# Reviewing an antibody interface on 5-formyltetrahydrofolate cyclo-ligase

This site on 5-formyltetrahydrofolate cyclo-ligase from Actinomycetes poses a mixed chemical problem. A binder has to cover a phenylalanine on a hydrophobic loop while also meeting an acidic stretch, an arginine-bearing helix and a glycine-rich loop that offers much of its backbone.

Target sequence: MPVTKSHLRAEILSARRSLTQQIHDREAALLARHLDALASPGAVVCAYIPVGTEPGSVAMVDDLARRGCTVLLPVAREDENGTPRPLQWGRHVPGALVAAPFGLREPPPPWLPAEQVRDAATVLVPALAVDRDGARLGRGAGYYDRTLSLAAARTMLVAVVRDDELVDHLPSEPHDVRMTHALTPQQGLLALGRGGPAECRGPGGGSST

Starting antibody Fv: VH: QVQLQESGPGLVKPSETLSLTCTVSGFSVGSDFWHWVRQAPGKGLEWLGVIAFDETTYYNTPFTSRLTISVDTSKNQFSLKLSSVTAADTAVYYCARMNNYPLRHWGQGTLVTVSS VL: EIVLTQSPDFQSVTPKEKVTITCRASQSLKFPLHWYQQKPDQSPKLLIKHNSELASGIPSRFSGSGSGTDFTLTINSLEAEDAATYYCQQAGDNSATFGQGTKLEIK

Computed backbone of the complex, before any changes:
């Protein structure tokens, strides 16, 4: 039987919930250190605030802002019928997040239109998994799916996942937006598919050093 | 259009487990926060708990030992199990979706009676 | 635990009158308060969100105000269809609570 998206989501979420806080925090610290490669003064980075069991921490987003990036955070809204709109964006200033129930946080207004993502050098994308061809497994709500098609072709689309969540293959549709990179605690920033530098990485290239 | 519909047995014997399912259409249960609220006959609304998109649960303190909320993304459903029920658990049970903080969408409710 | 205490518990009202319902929190709320209307044998319906913002489709005779510990729902010119029970609700980092409810009946 082929593995369904719903089955994969359940397995990944179960594995995330089984982590000790110590392991989660260690992986978050590693992810924050790897983001130094993305920190370029004046660069626009669309990021997100990890919540619950999501990999990472607010520190990784705060560090980007302190290093001089313009950091934009997502604001999720729906139309009158309950359909997700493309994400709006709010500028991140460390310490200025507006808390919301159940651990949610948002940037304060004013909020920018979804098209602001076109200015980003990098978009950090929450994901449950990503494959080596750039297919992403999200939560299924569609906010990022509706938003990432607006990004410029040059923009790095970086799936932030745990090491075991970078997989060989995921089910995908032909028109799904592909991630250009993955960010994992142990391996850092990795190019996916043919989007990386002119490096050759074959199947079973287990001579990794 | 988001719609929620509760289903399950209307009668449960004392000491057994109350089990309800909320079927969601028009939105994925894999996103947002999904609540259970109940209302005993003639009484006010009582919040039971919530399951978040990452399947983290938060339960109202009196129910922490008896309540389990779970989600089945393949069926786009979330569920309630309340163990060791007594007559005090007789109520109309509502499922609800939290969106932009308020409980914006509600099911129609289902009465569960605990009686021998 | 945050306790929401509504006042009055019950009020018999005449159409066209102004009605005021209060909700008092046991401590200052960290997040905005919401109001719901529940008619007999129906599900609750969102009425006011974020302290004072009307939900979609709610008549302008309804308004909400307040902050901190003291919140008010006002119906400026009562209609017969407004006979219902009204609940305030808050949520925190790991829990939510409702007020005990205020029942309005038409004389």
């Amino acid at each position: 039987m082929p593995v369904t998206k719903s089955h994969l989501r359940a397995e990944i979420l179960s594995a995330r919930r089984s982590l000790t806080q110590q392991i989660h925090d260690r992986e978050a610290a590693l992810l924050a250190r790897h983001l130094d490669a993305l920190a370029s003064p004046g660069a626009v980075v669309c990021a997100y605030i990890p919540v619950g069991t999501e990999p990472g921490s607010v520190a990784m987003v705060d560090d980007l802002a302190r290093r001089g990036c313009t950091v934009l955070l997502p604001v999720a809204r729906e139309d009158e019928n309950g359909t997700p709109r493309p994400l709006q964006w709010g500028r991140h200033v460390p310490g200025a997040l507006v808390a919301a129930p159940f651990g949610l946080r948002e940037p304060p207004p004013p909020w920018l239109p979804a098209e602001q993502v076109r200015d980003a050098a990098t978009v950090l994308v929450p994901a449950l998994a990503v494959d080596r061809d750039g297919a992403r497994l999200g939560r299924g709500a569609g906010y990022y799916d509706r938003t990432l098609s607006l990004a410029a072709a040059r923009t790095m689309l970086v799936a932030v996942v745990r090491d075991d969540e970078l997989v060989d293959h995921l089910p995908s549709e032909p028109h799904d937006v592909r991630m250009t990179h993955a960010l994992t605690p142990q391996q850092g920033l990795l190019a996916l598919g043919r989007g990386g530098p002119a490096e050759c990485r074959g199947p079973g290239g287990g001579s990794s050093t | 259009q988001v719609q929620l519909q509760e289903s399950g047995p209307g009668l449960v014997k004392p000491s057994e487990t109350l089990s309800l399912t909320c079927t969601v259409s028009g939105f994925s249960v894999g996103s947002d926060f999904w609540h259970w609220v109940r209302q005993a006959p003639g009484k006010g609304l009582e919040w039971l708990g919530v399951i978040a998109f990452d399947e983290t649960t938060y339960y109202n303190t009196p129910f922490t030992s008896r309540l389990t909320i779970s989600v089945d993304t393949s069926k786009n459903q979330f569920s309630l199990k309340l163990s060791s029920v007594t007559a005090a658990d007789t109520a109309v049970y509502y499922c609800a979706r939290m969106n932009n903080y308020p409980l914006r969408h509600w099911g129609q409710g289902t009465l569960v009676t605990v009686s021998s | 635990e945050i306790v929401l205490t509504q006042s009055p518990d019950f009020q018999s009202v005449t159409p066209k009158e102004k009605v005021t319902i209060t909700c008092r929190a046991s401590q200052s709320l960290k997040f905005p308060l919401h109001w719901y209307q529940q008619k007999p044998d129906q599900s609750p319906k969102l009425l006011i969100k974020h302290n004072s913002e009307l939900a979609s489709g709610i008549p302008s005779r309804f308004s909400g105000s307040g902050s901190g510990t003291d919140f008010t729902l006002t119906i400026n010119s009562l209609e017969a269809e407004d006979a219902a029970t009204y609940y305030c609700q808050q949520a925190g980092d790991n829990s939510a609570t409702f007020g005990q409810g205020t029942k309005l009946e038409i004389k």

The prefixes H: and L: mark the antibody's heavy and light chains, and unprefixed residues belong to the target. Numbering runs sequentially along each chain. All structures and binding outcomes here are computed, and none is measured. Each step modifies the parent sequence, meaning the best design up to that point.

## 1. H:F53W and L:D93V

H:F53, in CDR-H2, rests against V51 and R139, while L:D93, in CDR-L3, shares a backbone hydrogen bond with F102. The two changes are predicted to make a looser binder, and both are dropped.

The tryptophan adds contacts with L13 and E54, but H:E55 loses L13. The valine keeps the backbone bond. The contacts do not explain the loss, and either change could be responsible.

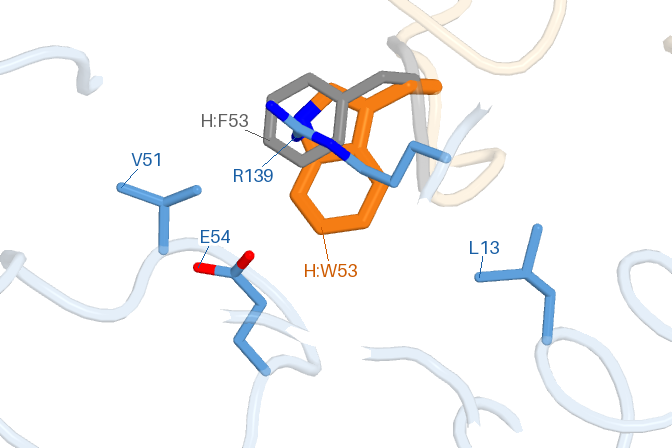
H:F53W beside L13, V51, E54 and R139, with the old side chain gray, the new one orange and target residues blue. Each close-up shows one of several predicted models, with close polar atoms joined by dashes; the text counts only contacts that most of the models share.

## 2. H:G30V

H:G30, in CDR-H1, only grazes R139. Incorporating valine is expected to boost affinity, and the change enters the parent sequence.

The valine settles against L13 and R139. H:S31 gains hydrogen bonds to the backbone of R139 and A141, and H:T73 meets R9, although H:D54 loses its bonds to T53. A compact hydrophobic group probably suits the space between the leucine and the arginine's aliphatic stem.

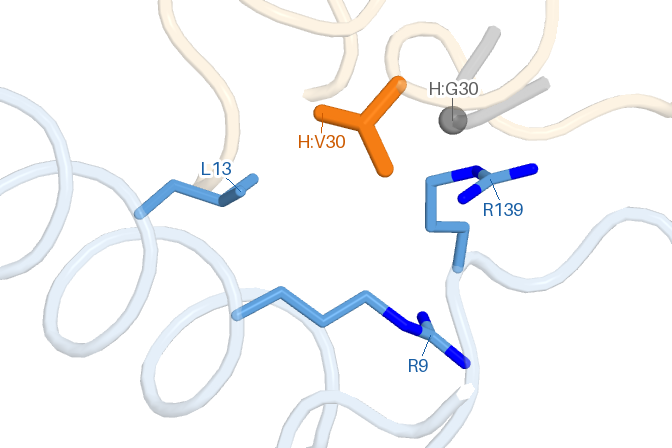
H:G30V with R9, L13 and R139.

## 3. H:V30G, H:D32S and H:F53L

H:V30 contacts L13 and R139, H:D32 lies near the like-charged E78, and H:F53 covers V51 and R139. The predicted effect of replacing all three is roughly neutral, so the parent sequence stands.

Glycine gives up the valine's packing, serine removes the acid near E78, and the leucine's backbone bonds to R139. Relief of charge repulsion may offset the lost packing, though this step cannot separate the effects.

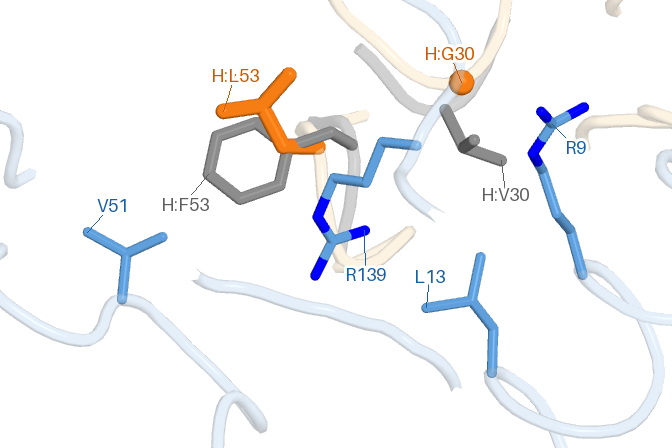
H:F53L and H:V30G with R9, L13, V51 and R139.

## 4. L:A55L and L:A91N

L:A55, in CDR-L2, has no lasting target contact, while L:A91, in CDR-L3, sits against P101 and F102. Grafting both changes onto the parent sequence improves its modelled grip, and both are carried forward.

The leucine just reaches E80, the asparagine keeps the alanine's partners, and H:R104 loses a bond to the D79 backbone. These contacts offer no clear reason for the gain, which belongs to the pair.

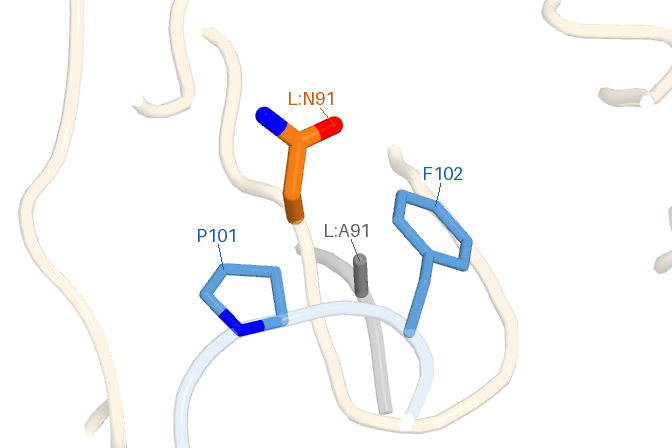
L:A91N next to P101 and F102.

## 5. H:Y58W and L:D93I

Both original residues meet F102, H:Y58 by packing from CDR-H2 and L:D93 through its backbone. The pair of changes is a predicted loss for binding and is set aside.

Tryptophan still contacts F102, and isoleucine preserves the backbone bond. The larger ring may fit less well, or L:93 may prefer a polar side chain, but the contacts do not settle it.

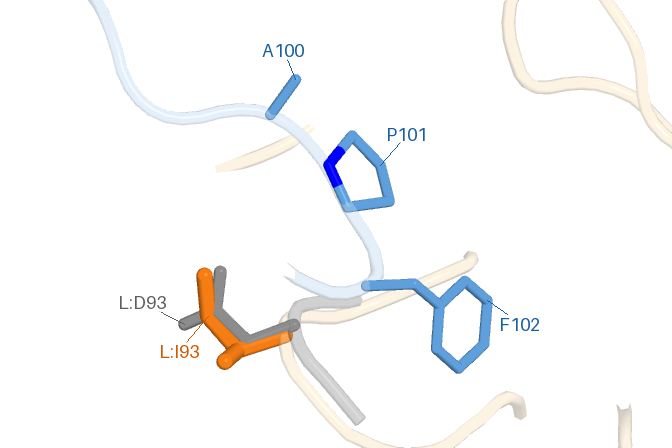
L:D93I alongside A100, P101 and F102.

## 6. L:L54N, L:L55R and L:S95W

The two CDR-L2 leucines brush E80, and L:S95, in CDR-L3, lightly touches F102. Together the changes are predicted to make a much looser binder, and none is kept.

Asparagine loses touch with the target, arginine forms no salt bridge with E80, and tryptophan gains no real hold on F102. So little shifts at the interface that the cause is unclear. One possibility is that tryptophan crowds the antibody's own loops.

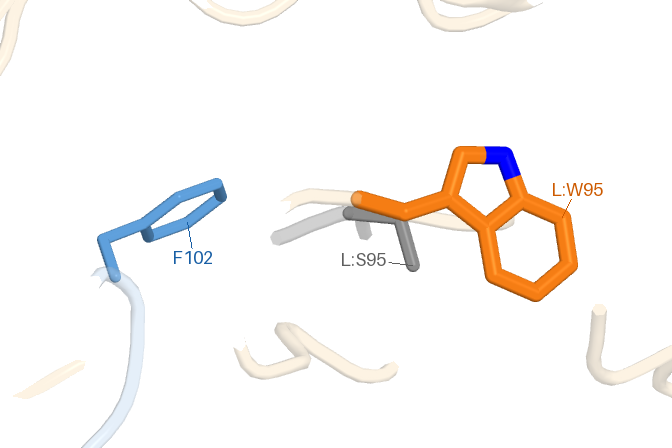
L:S95W near F102.

## 7. H:N100D

H:N100, in CDR-H3, leans on R77 and hydrogen-bonds to the backbone of A76 and E78. Incorporating aspartate is not expected to alter affinity appreciably, so asparagine stays.

Aspartate retains the R77 contact and E78 bond, but loses A76 and places a negative charge beside E78. L:K49 gains a bond to the E78 backbone, while H:S31 loses its bonds. The gains and losses plausibly cancel.

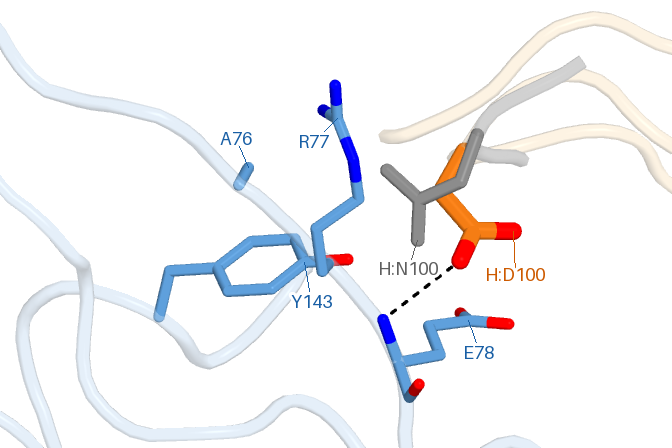
H:N100D among A76, R77, E78 and Y143.

## 8. H:F53W and H:R104N

H:F53 now touches V51 and bonds to R139 through its backbone. H:R104, in CDR-H3, bonds to the E80 backbone and contacts N81. The computed effect of the changes is detrimental, and the parent sequence is retained.

Tryptophan spreads over V51, L104 and R139, whereas asparagine makes no lasting contact. Removing a long cation from the acidic stretch may be costly, but the tryptophan, also present in step 1, is equally suspect.

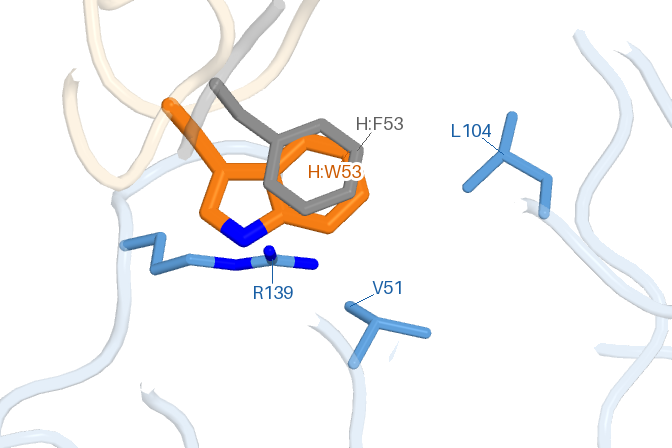
H:F53W with V51, L104 and R139.

## 9. H:V30D, H:Y58E and L:F31L

H:V30 lies against L13 and R139, H:Y58 against F102, and L:F31, in CDR-L1, across A99, A100 and P101. Grafting in these changes greatly loosens the predicted grip, and they are discarded.

The antibody shifts on the target. Aspartate trades the valine's contacts for a salt bridge with R9 and a bond to the G140 backbone, while leucine keeps the phenylalanine's partners. Glutamate scarcely reaches F102, which also loses H:W47. Uncovering that ring is probably part of the cost.

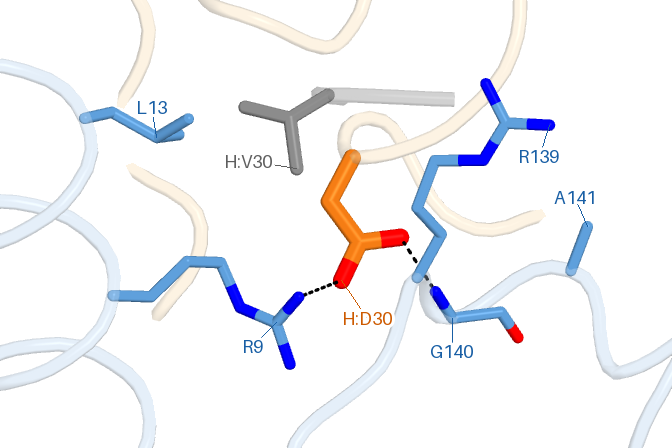
H:V30D with R9, L13, R139, G140 and A141.

## 10. H:F33I

H:F33, in CDR-H1, presses against F102 and L104. The change is essentially binding-neutral in the prediction and is not adopted.

Isoleucine reaches both residues too, suggesting that hydrophobic bulk matters more here than aromaticity.

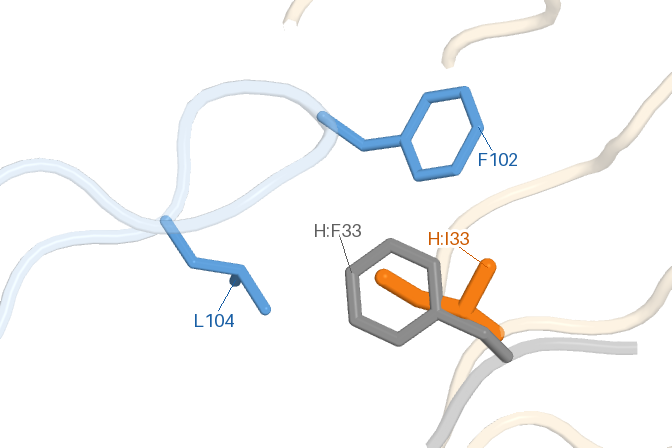
H:F33I beside F102 and L104.

## 11. H:F27Y, H:F53Y and H:R97H

H:F27, in CDR-H1, touches A141, H:F53 meets V51 and R139, and H:R97, in CDR-H3, forms a salt bridge with E78. The changes are predicted to make the binder neither clearly tighter nor looser, so the parent sequence remains.

Both tyrosines preserve the old contacts, and H:Y53 adds L104. The salt bridge disappears, as does the H:N99 bond to E78, but H:D32 also no longer sits close to that acid. Reduced repulsion or added packing may compensate.

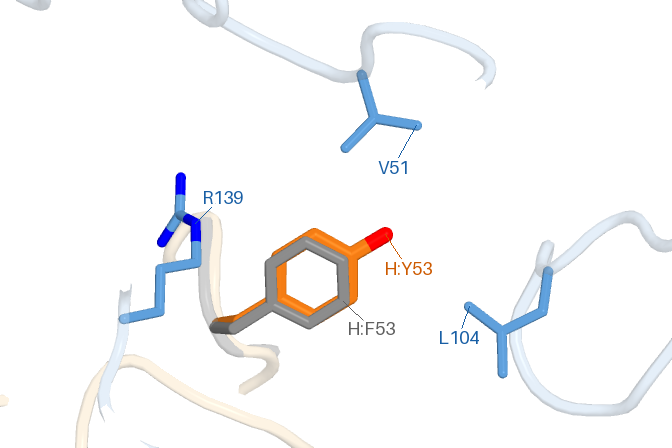
H:F53Y near V51, L104 and R139.

## 12. H:V30W and L:D93W

H:V30 occupies the spot by L13 and R139, and L:D93 pairs with the F102 backbone. Incorporating both tryptophans is expected to reduce affinity sharply, and neither is kept.

H:W30 adds R9 and A10, and L:W93 adds A99 and G103. However, H:S31 loses its bonds to R139 and A141, and H:T73 leaves R9. One or both rings may be too large to let their neighbors seat properly.

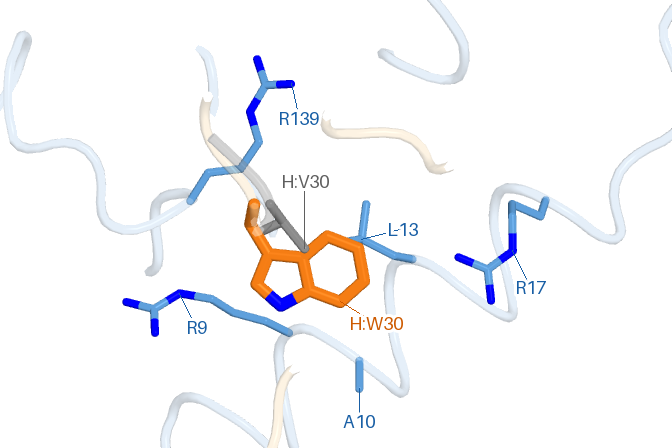
H:V30W among R9, A10, L13, R17 and R139.

## 13. H:Y58E

H:Y58, which flanks F102, is now replaced on its own. The modelled effect on binding is strongly detrimental, so tyrosine stays.

Glutamate makes no lasting target contact. It probably removes one wall of the hydrophobic pocket around F102 and leaves a charge at the rim. This change alone could account for much of the loss in step 9.

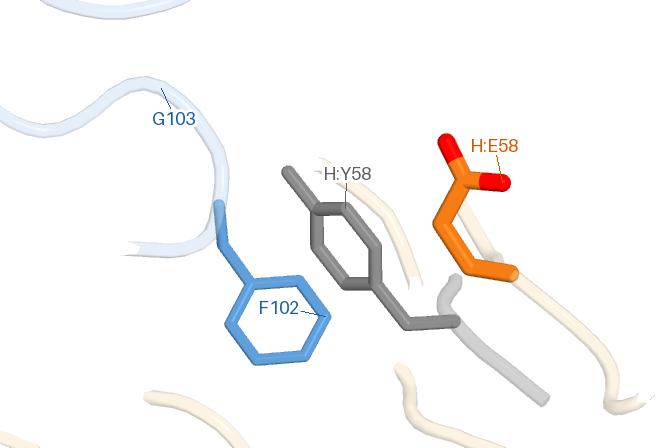
H:Y58E with F102 and G103.

## 14. H:E55H

H:E55, in CDR-H2, lies along R17 and forms a salt bridge with it. Placing histidine here loosens the predicted grip, and glutamate is retained.

Histidine still touches R17 and hydrogen-bonds to it, but a largely neutral ring likely cannot replace the charge pair. H:V30 and H:S31 also lose hydrogen bonds to the R139 loop.

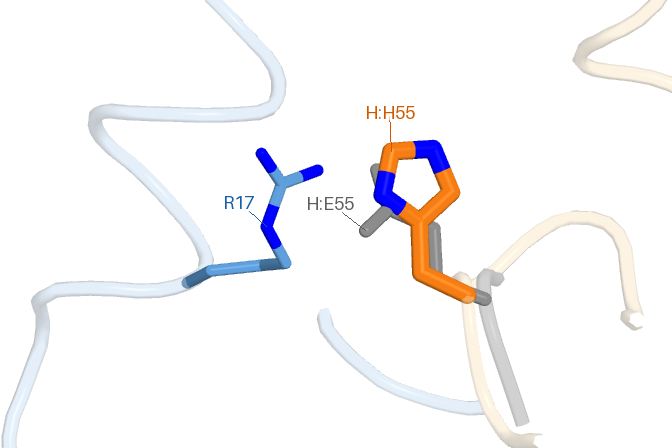
H:E55H next to R17.

## 15. H:F53V

H:F53 contacts V51 and offers its backbone to R139. Shortening it to valine is computed to be about binding-neutral, and the parent sequence is unchanged.

Valine only skims both residues, which suggests that the phenyl ring contributes little net binding in the model.

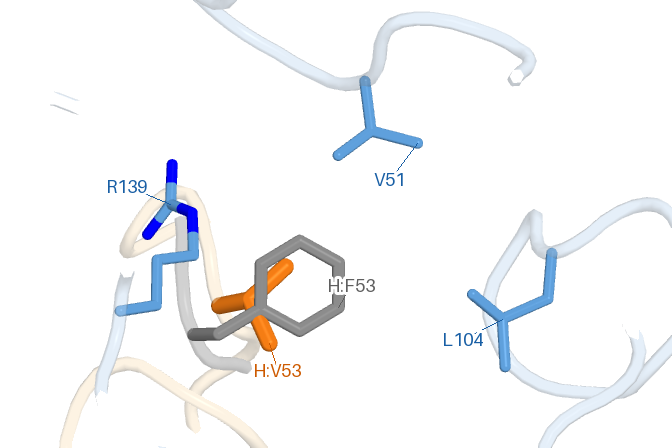
H:F53V alongside V51, L104 and R139.

## 16. H:S28P, H:S31A and H:A52G

In CDR-H1, H:S28 touches G140 and bonds to the R139 backbone, while H:S31 bonds to the backbone of R139 and A141. H:A52, in CDR-H2, has no stable target contact. The changes are predicted to make a tighter binder, and all three are kept.

Proline lies across R139, G140 and A141, alanine stays against A141, and glycine remains out of contact. Broader packing and a stiffer CDR-H1 may outweigh the lost serine bonds, although no single change can be credited.

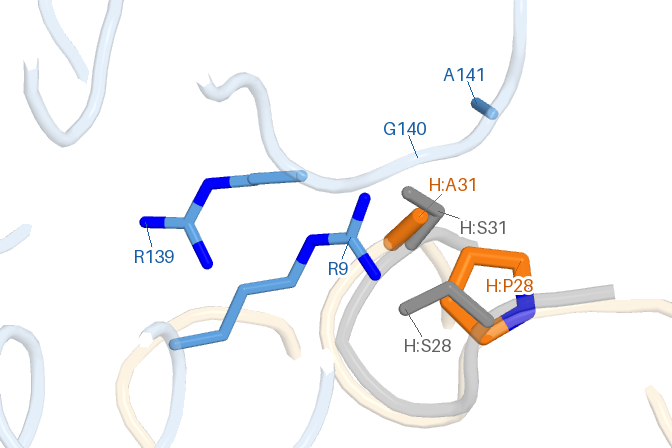
H:S28P and H:S31A with R9, R139, G140 and A141.

## The resulting design and what the target favors

Step 16 gives the best design, predicted to bind far better than the starting antibody. It carries H:S28P, H:G30V, H:S31A, H:A52G, L:A55L and L:A91N.

Final sequence: VH: QVQLQESGPGLVKPSETLSLTCTVSGFPVVADFWHWVRQAPGKGLEWLGVIGFDETTYYNTPFTSRLTISVDTSKNQFSLKLSSVTAADTAVYYCARMNNYPLRHWGQGTLVTVSS VL: EIVLTQSPDFQSVTPKEKVTITCRASQSLKFPLHWYQQKPDQSPKLLIKHNSELLSGIPSRFSGSGSGTDFTLTINSLEAEDAATYYCQQNGDNSATFGQGTKLEIK

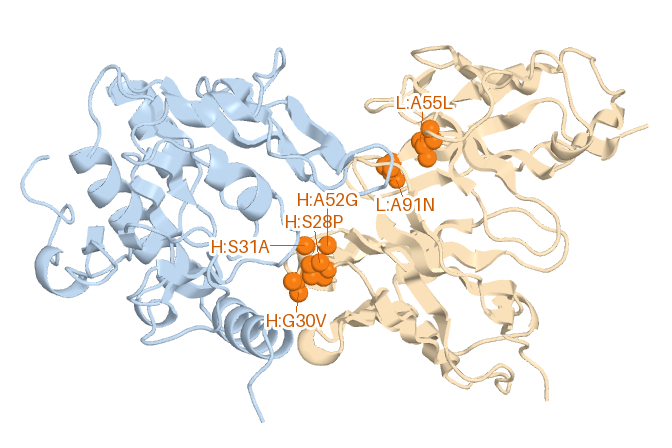
The final complex, with the target pale blue, the binder pale orange and side chains that differ from the start as orange spheres.

The predictions favor a largely hydrophobic enclosure for F102, built from H:F33, H:H35, H:W47, H:V50, H:Y58, H:M98 and L:N91, with backbone bonds from L:G92 and L:D93. H:Y101 and L:F31 cover the adjoining A100 and P101. Tyrosine is the preferred residue among those tried at H:58, whereas H:33 also accepts isoleucine.

Against L13 and the R139 loop, they favor a compact hydrophobe at H:30, with proline at H:28 and alanine at H:31 supported only as part of a group. An acid at H:55 suits R17. H:R97 and H:R104 meet the acidic stretch, though neither is tested alone.

The predictions argue most directly against an acid at H:58 and against giving up the R17 salt bridge. Combined changes also caution against aspartate or tryptophan at H:30, hydrophobic residues at L:93 and tryptophan at H:53, where a smaller side chain is tolerated. Every step that introduces tryptophan lowers predicted binding, even when the ring reaches more of the target.